# Tuning a minibinder against a NadR/Ttd14 AAA domain protein

The target is a NadR/Ttd14 AAA domain-containing protein from Bacteroidota, possibly just one domain of it. The site combines a helical face, carrying both hydrophobic and charged side chains, with a neighbouring strand and loops.

Target sequence: MLHLKKSIQFVTVHGPESTGKTTLALALANTFTLPWIAEEARKHIVKGQTFTEKDILRLAQLQYEAEKKAILSKEGALILADTNLINYAVWLTWENFTVPSWLKKAISNQPYRYNLLLQVDVPWVNDGFRKISDQSLRRKWFMLYAQILDNYGLYYEVIDGDYTSRENMAISLLEKWWTLH

Starting minibinder, 66 residues: RRRRSSSFDSFLDDFFRRYAALYALLAGPDAGRRWLDRLLSSDDDSAVDIFIALRRELRPRFRRLR

Backbone model:
Amino acid sequence: MLHLKKSIQFVTVHGPESTGKTTLALALANTFTLPWIAEEARKHIVKGQTFTEKDILRLAQLQYEAEKKAILSKEGALILADTNLINYAVWLTWENFTVPSWLKKAISNQPYRYNLLLQVDVPWVNDGFRKISDQSLRRKWFMLYAQILDNYGLYYEVIDGDYTSRENMAISLLEKWWTLH
Amino acid sequence: RRRRSSSFDSFLDDFFRRYAALYALLAGPDAGRRWLDRLLSSDDDSAVDIFIALRRELRPRFRRLR
């Protein structure tokens, strides 16, 4: 009984905008028939909004509550997540704000056992109207995600290649992780 | 607005130095310096690929470093 709740882990898809995070997370959830949670911030953001440090921290709290609720209410060993609290550590760092102690503790307390980091090496996808400067920003965001994941000692695999290769690589990893539970 | 690009670029340079230092511990200081030189002299387009290659080379060696 207690082991089922303590063994629940997240499989999180990380990466900059326009790398296909949501599409991949949904594909994995469908392939393995796993529960998933969407990025909570999307429920609370108005397009064109500017964000203060306080706004970012409020969104991080909402994400944390959604993750805790999912752990308590969902069945199974694995939950697919389109990003997690790492996103807010990345966002605060990008804005040159301090990551507060409560967020550091929250990240350390969450069951973030499996992490996929999407590379920006795919051909530019038309879901973003981005120029070459946007690609440079995506590269910097990728490096920042990598650094933050490493700083928290979190295991992750970089997912690269074309979209078909990415999906196959992610499925292969999840098959291994699934059998370890 | 609240863009911190010069501060962010300095942050990336520090990040590259940490990874090169880790590689120096695993493979020797000359190898670490060569990786750092490659990362710092690369353009933005190639730096990510170089970092990923370095990280993939380091992962098996983490288990030997205690």
């Amino acid at each position: 009984m207690l082991h089922l709740k303590k063994s629940i882990q997240f499989v999180t898809v990380h990466g900059p905008e326009s790398t296909g995070k949501t599409t991949l997370a949904l594909a994995l959830a469908n392939t393995f028939t796993l529960p998933w949670i969407a990025e909570e911030a999307r429920k609370h953001i108005v397009k064109g909004q500017t964000f203060t440090e306080k706004d970012i921290l409020r969104l991080a709290q909402l994400q944390y509550e959604a993750e805790k609720k999912a752990i308590l209410s969902k069945e199974g060993a694995l939950i697919l997540a389109d990003t997690n609290l790492i996103n807010y550590a990345v966002w605060l760092t990008w804005e040159n704000f301090t990551v507060p102690s409560w967020l550091k503790k929250a990240i350390s307390n969450q069951p973030y056992r499996y992490n996929l980091l999407l590379q920006v090496d795919v051909p530019w996808v038309n879901d973003g109207f981005r120029k070459i400067s946007d690609q440079s920003l995506r590269r910097k965001w990728f490096m920042l995600y990598a650094q933050i994941l490493d700083n928290y000692g979190l295991y992750y695999e970089v997912i690269d290649g074309d979209y078909t290769s990415r999906e196959n690589m992610a499925i292969s990893l999840l098959e291994k992780w699934w059998t370890l539970h | 607005r609240r863009r911190r690009s010069s501060s962010f670029d300095s942050f990336l340079d520090d990040f590259f130095r940490r990874y090169a230092a880790l590689y120096a511990l695993l493979a020797g200081p000359d190898a670490g310096r060569r990786w750092l030189d490659r990362l710092l002299s690369s353009d933005d387009d190639s730096a990510v690929d170089i970092f990923i290659a370095l990280r993939r080379e380091l992962r098996p060696r983490f288990r030997r470093l205690r």

Every structure and binding effect here is computed rather than measured.

At the start, the binder's helix 1 lies along the target helix bearing K140, M143, A146 and D150. Binder helix 3 meets that same helix and extends to target Y156, E157, V158 and D160. Each mutant is made from the running best and compared with it.

## 1. S6T

The predicted change in binding for S6T is essentially none. Binder position 6 lies in the loop before helix 1, and neither serine nor threonine keeps a lasting contact with the target, so the extra methyl group probably has nothing to engage. The starting design remains the running best.

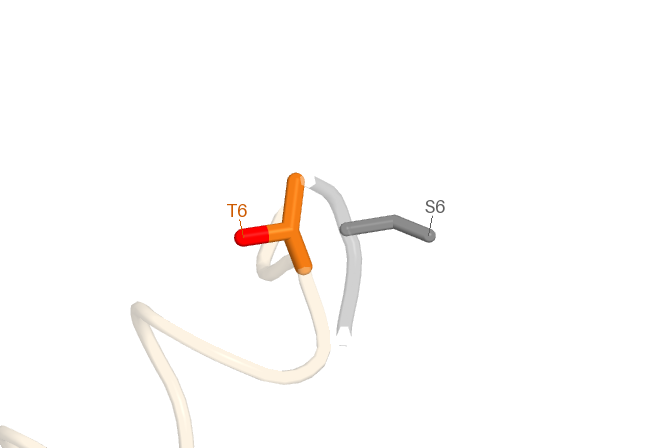
S6T, with the old side chain gray and the new one orange; target residues, blue in the close-ups, are too distant to appear here. The close-ups each come from a single predicted structure, whose polar contacts are dashed; the description keeps to bonds found in a majority of the models.

## 2. R56K

The computed verdict on R56K is reduced binding. In binder helix 3, R56 hydrogen-bonds to the backbone of target V158 and forms a salt bridge with target D160. The lysine mutant cannot be placed reliably. Lysine keeps the charge, so arginine's longer reach and forked guanidinium group may be what lets it serve both partners. R56 stays.

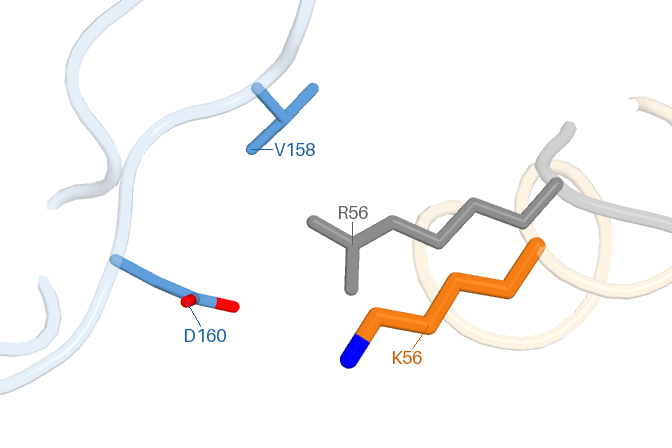
R56K beside target V158 and D160.

## 3. L12E

L12E is expected to weaken the complex. L12, in binder helix 1, rests against target M143, and with glutamate there is no dependable model of the complex. A likely reason is the cost of pulling a carboxylate out of water to sit against a nonpolar methionine. The mutation is dropped.

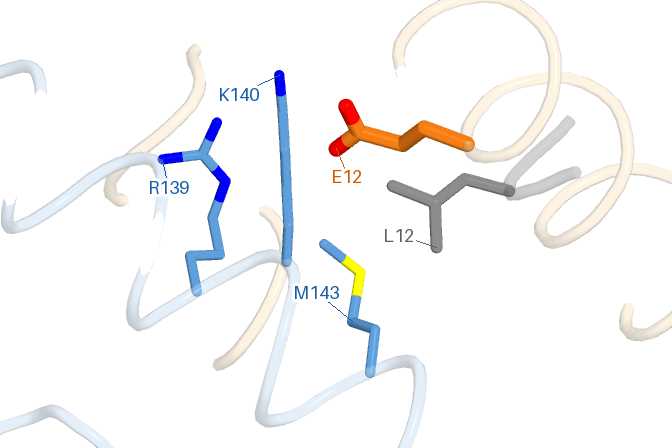
L12E with target R139, K140 and M143.

## 4. F15H

When binding is modelled for F15H, the mutation helps. F15, in binder helix 1, touches target M143, A146 and Q147. Histidine gives up M143, keeps the others and adds a hydrogen bond to target D150. Elsewhere, binder D44 gains a salt bridge with target K140.

The target surface turns from nonpolar to polar here, which plausibly suits a flat ring that can also hydrogen-bond. This mutant becomes the running best.

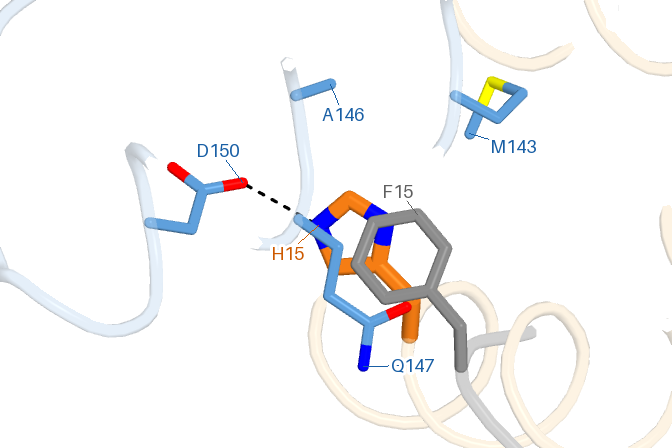
F15H among target M143, A146, Q147 and D150.

## 5. R55H

From what the model says, R55H likely diminishes binding sharply. R55, in binder helix 3, lies against target Y156 and hydrogen-bonds to both its backbone and its side chain. The mutant has no trustworthy placement, but histidine is probably too short to reproduce that arrangement. R55 is retained.

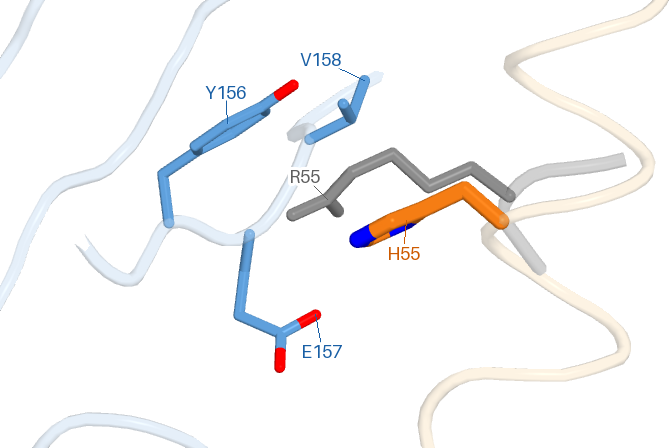
R55H overlaid on the earlier design's pose, with target Y156, E157 and V158.

## 6. F8L+F51A

For F8L+F51A, the predicted change is a large decrease in binding. Binder F8, in helix 1, nestles against target W94, K140 and L144, while binder F51, in helix 3, covers target M143 and A146. With both rings gone, the binding geometry is uncertain. Lost hydrophobic contact is a reasonable explanation, though the damage cannot be divided between the mutations. Neither is kept.

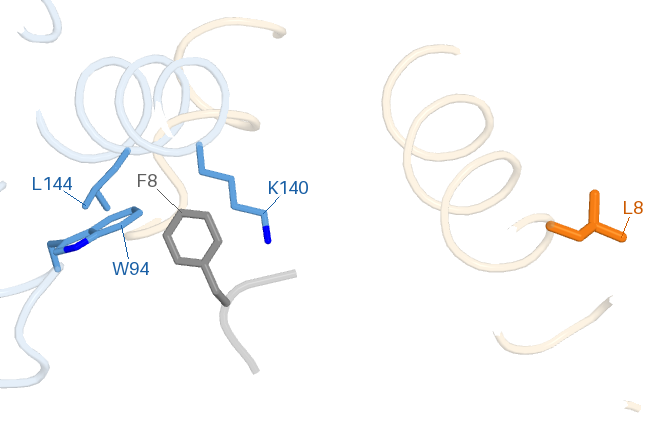
F8L overlaid on the earlier design's pose, with target W94, K140 and L144.

## 7. Y19Q+F51H

The modelled verdict on Y19Q+F51H is greatly reduced binding. Y19, in binder helix 1, leans on target D150 and hydrogen-bonds to it, and binder F51 sits on target M143 and A146. No convincing complex emerges for the mutant. Glutamine may fall short of D150, or histidine may be too polar for the patch beneath position 51. The running best is unchanged.

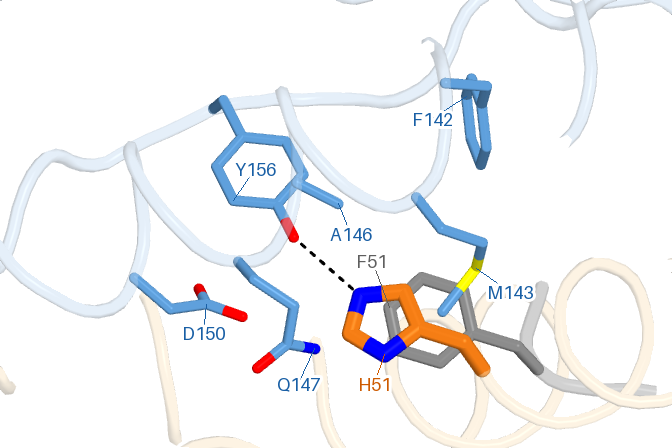
F51H with nearby target residues, including F142, M143, A146 and D150.

## 8. D9N+L12F

D9N+L12F is expected to strengthen the complex. Both positions are in binder helix 1. D9 only grazes target K140 in the running best, and N9 has no persistent partner. At position 12, leucine reaches just target M143, whereas phenylalanine spreads across K140, M143 and L144.

The broader nonpolar contact is the likelier source of the gain and fits the L12E result, although neither mutation is tested alone. Both are carried forward.

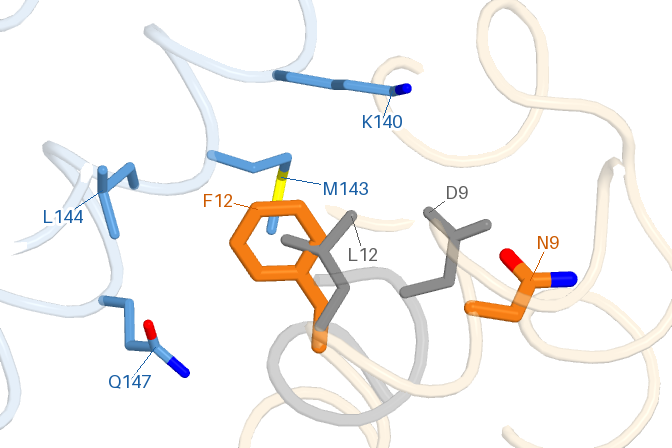
D9N+L12F with target K140, M143, L144 and Q147.

## 9. F11E+D45A

Evaluated computationally, F11E+D45A helps binding. In binder helix 1, position 11 trades a contact with target L144 for a salt bridge with target K140. In helix 3, position 45 loses its salt bridge with target R139, though alanine still touches that residue. Binder S6 also gains a backbone hydrogen bond to K140, and binder F8 now reaches R139.

A better seat for the start of helix 1 may outweigh the losses, but the mutations cannot be credited separately. Both join the running best.

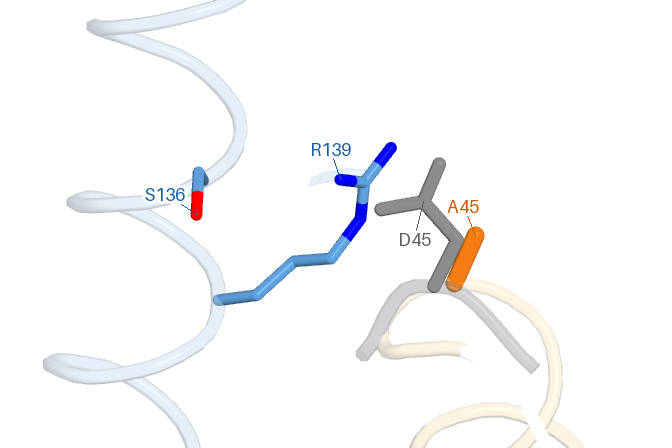
D45A beside target S136 and R139.

## 10. E11Y+R55D

According to the model, E11Y+R55D likely weakens binding severely. Tyrosine cannot keep the salt bridge from binder E11 to target K140, and aspartate replaces the long arginine that holds target Y156. The mutant's position is unresolved, but a negative charge near target E157 could add repulsion. Both mutations are discarded.

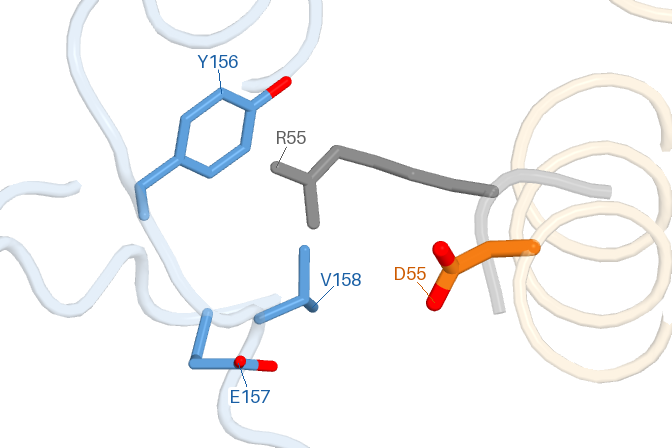
R55D overlaid on the earlier design's pose, with target Y156, E157 and V158.

## 11. R18Y+Y19I

The computed change for R18Y+Y19I is a steep drop in binding. In the running best, these helix 1 neighbours both press against target D150, with R18 hydrogen-bonding to its backbone and Y19 to its side chain. The mutant yields no reliable arrangement. Removing a positive charge near D150 could hurt, as could isoleucine's lack of a hydrogen-bonding group. R18 and Y19 stay.

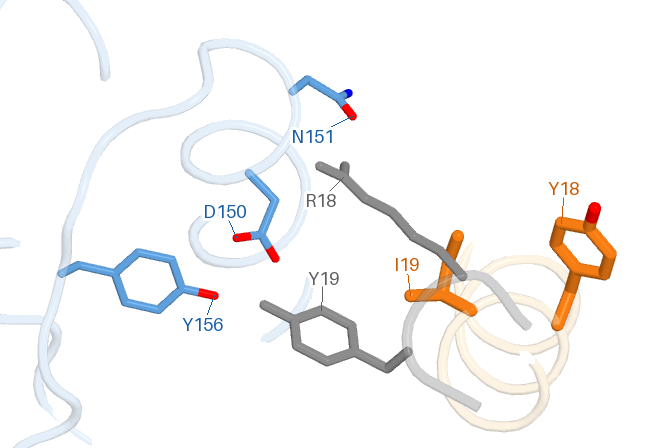
R18Y+Y19I overlaid on the earlier design's pose, with target D150, N151 and Y156.

## 12. F16V+I52W

The predicted verdict on F16V+I52W is much weaker binding. Binder F16, in helix 1, touches target M143, and binder I52, in helix 3, fits among target Q119, F142 and V158. The model cannot settle where the mutant sits. Valine may leave a gap, while tryptophan may overfill the space that isoleucine occupies. Neither is adopted.

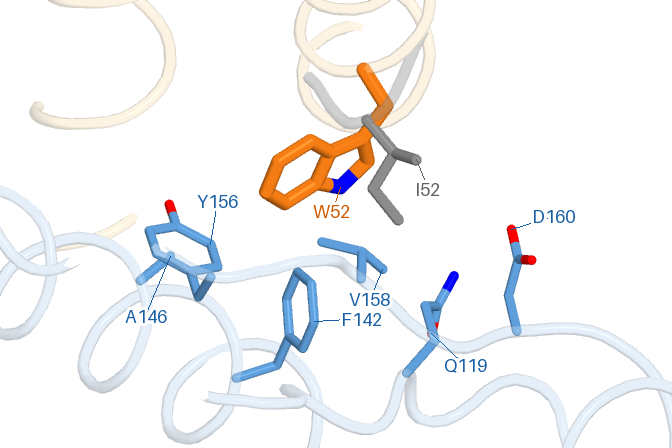
I52W overlaid on the earlier design's pose, with target residues including Q119, F142 and V158.

## 13. F16Y+R55Q

F16Y+R55Q is expected to weaken the complex greatly. Binder Y16 still meets target M143. Binder Q55 stays against target Y156 and bonds to its backbone, but loses the hydrogen bond to its side chain. The binder also shifts, so that its S6 loses target K140 and its F8 loses target R139 and M143.

An incomplete hold on Y156 would fit the other R55 mutants, though the new hydroxyl at position 16 may contribute. The running best stands.

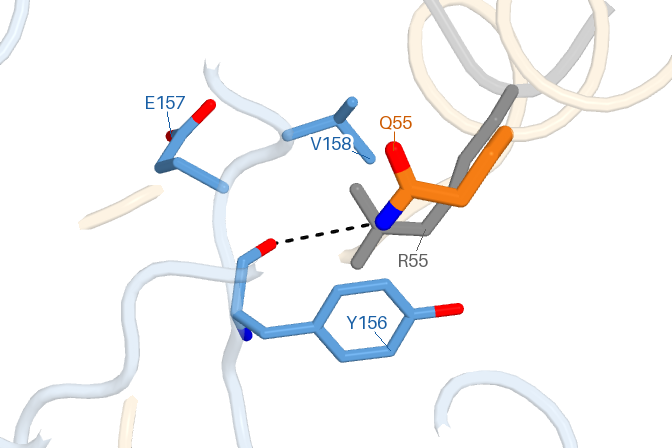
R55Q beside target Y156, E157 and V158.

## 14. R55K+R56M

In the modelling, R55K+R56M hurts binding badly. These binder arginines tie helix 3 to target Y156, V158 and D160, and without them no credible binding geometry is found. Lysine offers less scope for hydrogen bonding, and methionine cannot form a salt bridge, so both probably contribute. The arginines remain.

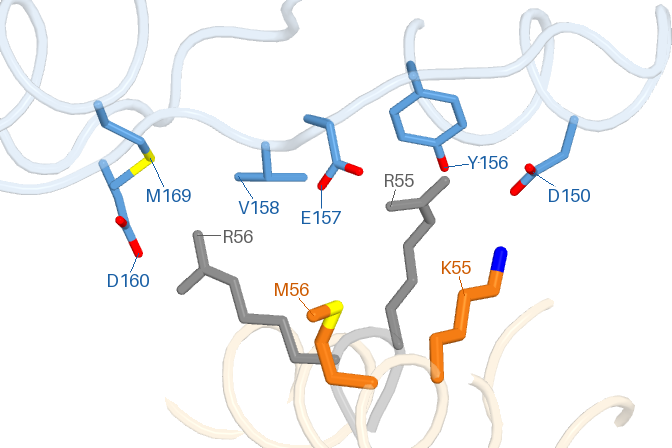
R55K+R56M overlaid on the earlier design's pose, with target residues including Y156, V158 and D160.

## 15. R59Y

The model suggests that R59Y diminishes binding. R59, in binder helix 3, contacts target Y155 and E157 and forms a salt bridge with the latter. Tyrosine touches both but has no charge to pair. Farther away, binder S6 loses its backbone hydrogen bond to target K140, and binder F12 leaves target L144. The rigid ring may alter how the binder sits, but the contacts do not show which loss matters. The mutation is dropped.

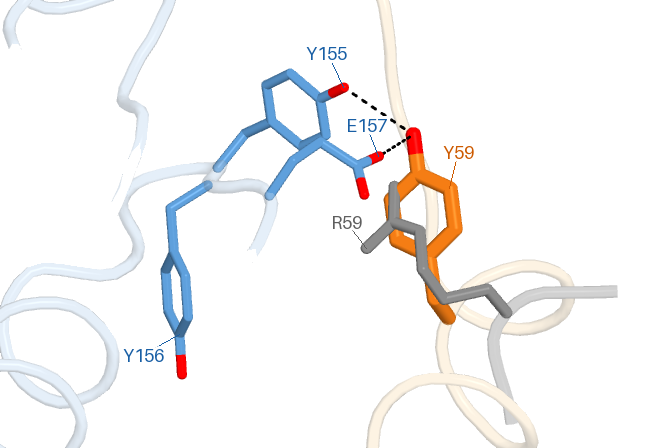
R59Y with target Y155, Y156 and E157.

## 16. F51H+R56F

The predicted change for F51H+R56F is a large loss of binding. In helix 3, a polar ring replaces the phenylalanine over target M143 and A146, and a nonpolar ring replaces the arginine bonded to target V158 and D160. The resulting complex is too uncertain to inspect, but each swap appears mismatched to its surroundings. Neither goes forward.

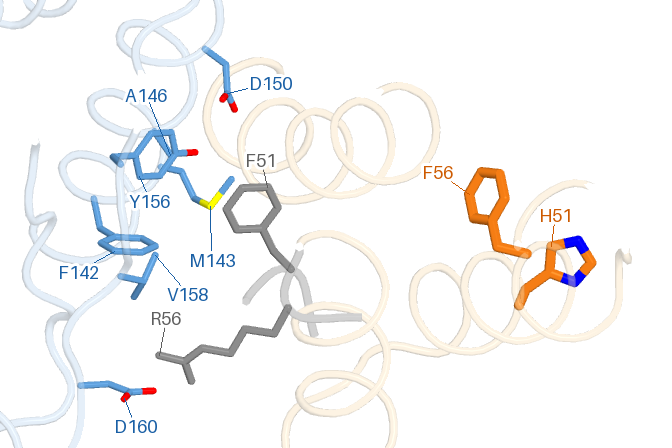
F51H+R56F overlaid on the earlier design's pose, with target residues including M143, A146, V158 and D160.

## 17. R59L

The computed verdict on R59L is improved binding. Binder L59 keeps the contact with target Y155 and gives up target E157 entirely. That salt bridge is therefore dispensable, and its loss alone is unlikely to explain R59Y. A compact, helix-friendly leucine may simply sit more comfortably against Y155. R59L is kept.

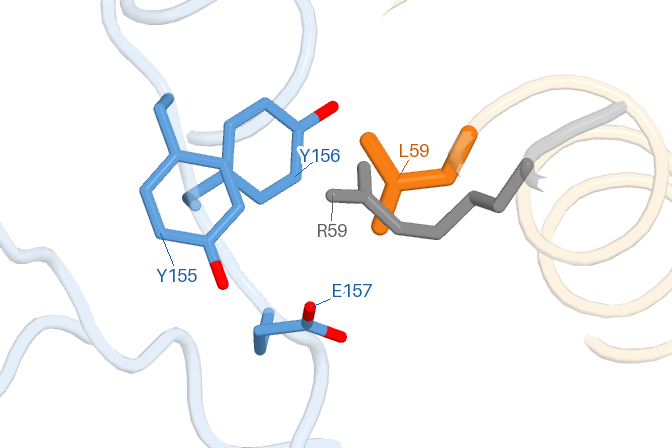
R59L with target Y155, Y156 and E157.

## The final design and what the target wants

The overall best carries D9N+F11E+L12F+F15H+D45A+R59L. It is predicted to bind far better than the starting design, and its interface is modelled with confidence.

Final sequence: RRRRSSSFNSEFDDHFRRYAALYALLAGPDAGRRWLDRLLSSDDASAVDIFIALRRELLPRFRRLR

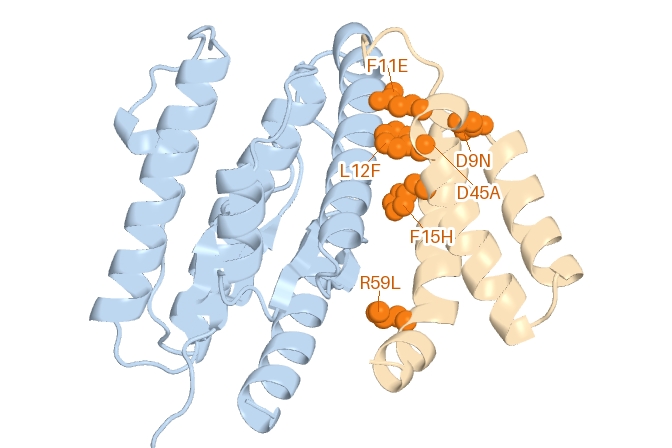
The final complex, with the target pale blue, the binder pale orange and side chains that differ from the start as orange spheres.

The predictions favor a nonpolar centre over target F142, M143, L144 and A146, supplied by binder F8, F12, F16, V48, F51 and I52. Avoid glutamate at position 12. Changes at positions 8, 16, 51 and 52 also look risky, although that evidence comes only from paired mutations.

Around this centre, they favor matched polar groups: binder H15 and Y19 bonding to target D150, binder R18 to target N151, and binder E11 and D44 pairing with target K140 and R139, respectively. Not every salt bridge is needed, since the best design has alanine at position 45 and leucine at 59, where tyrosine is disfavored.

Finally, the predictions favor arginine at binder positions 55 and 56, holding target Y156, V158 and D160. Every mutant that replaces either is predicted to bind worse, even when lysine preserves the charge.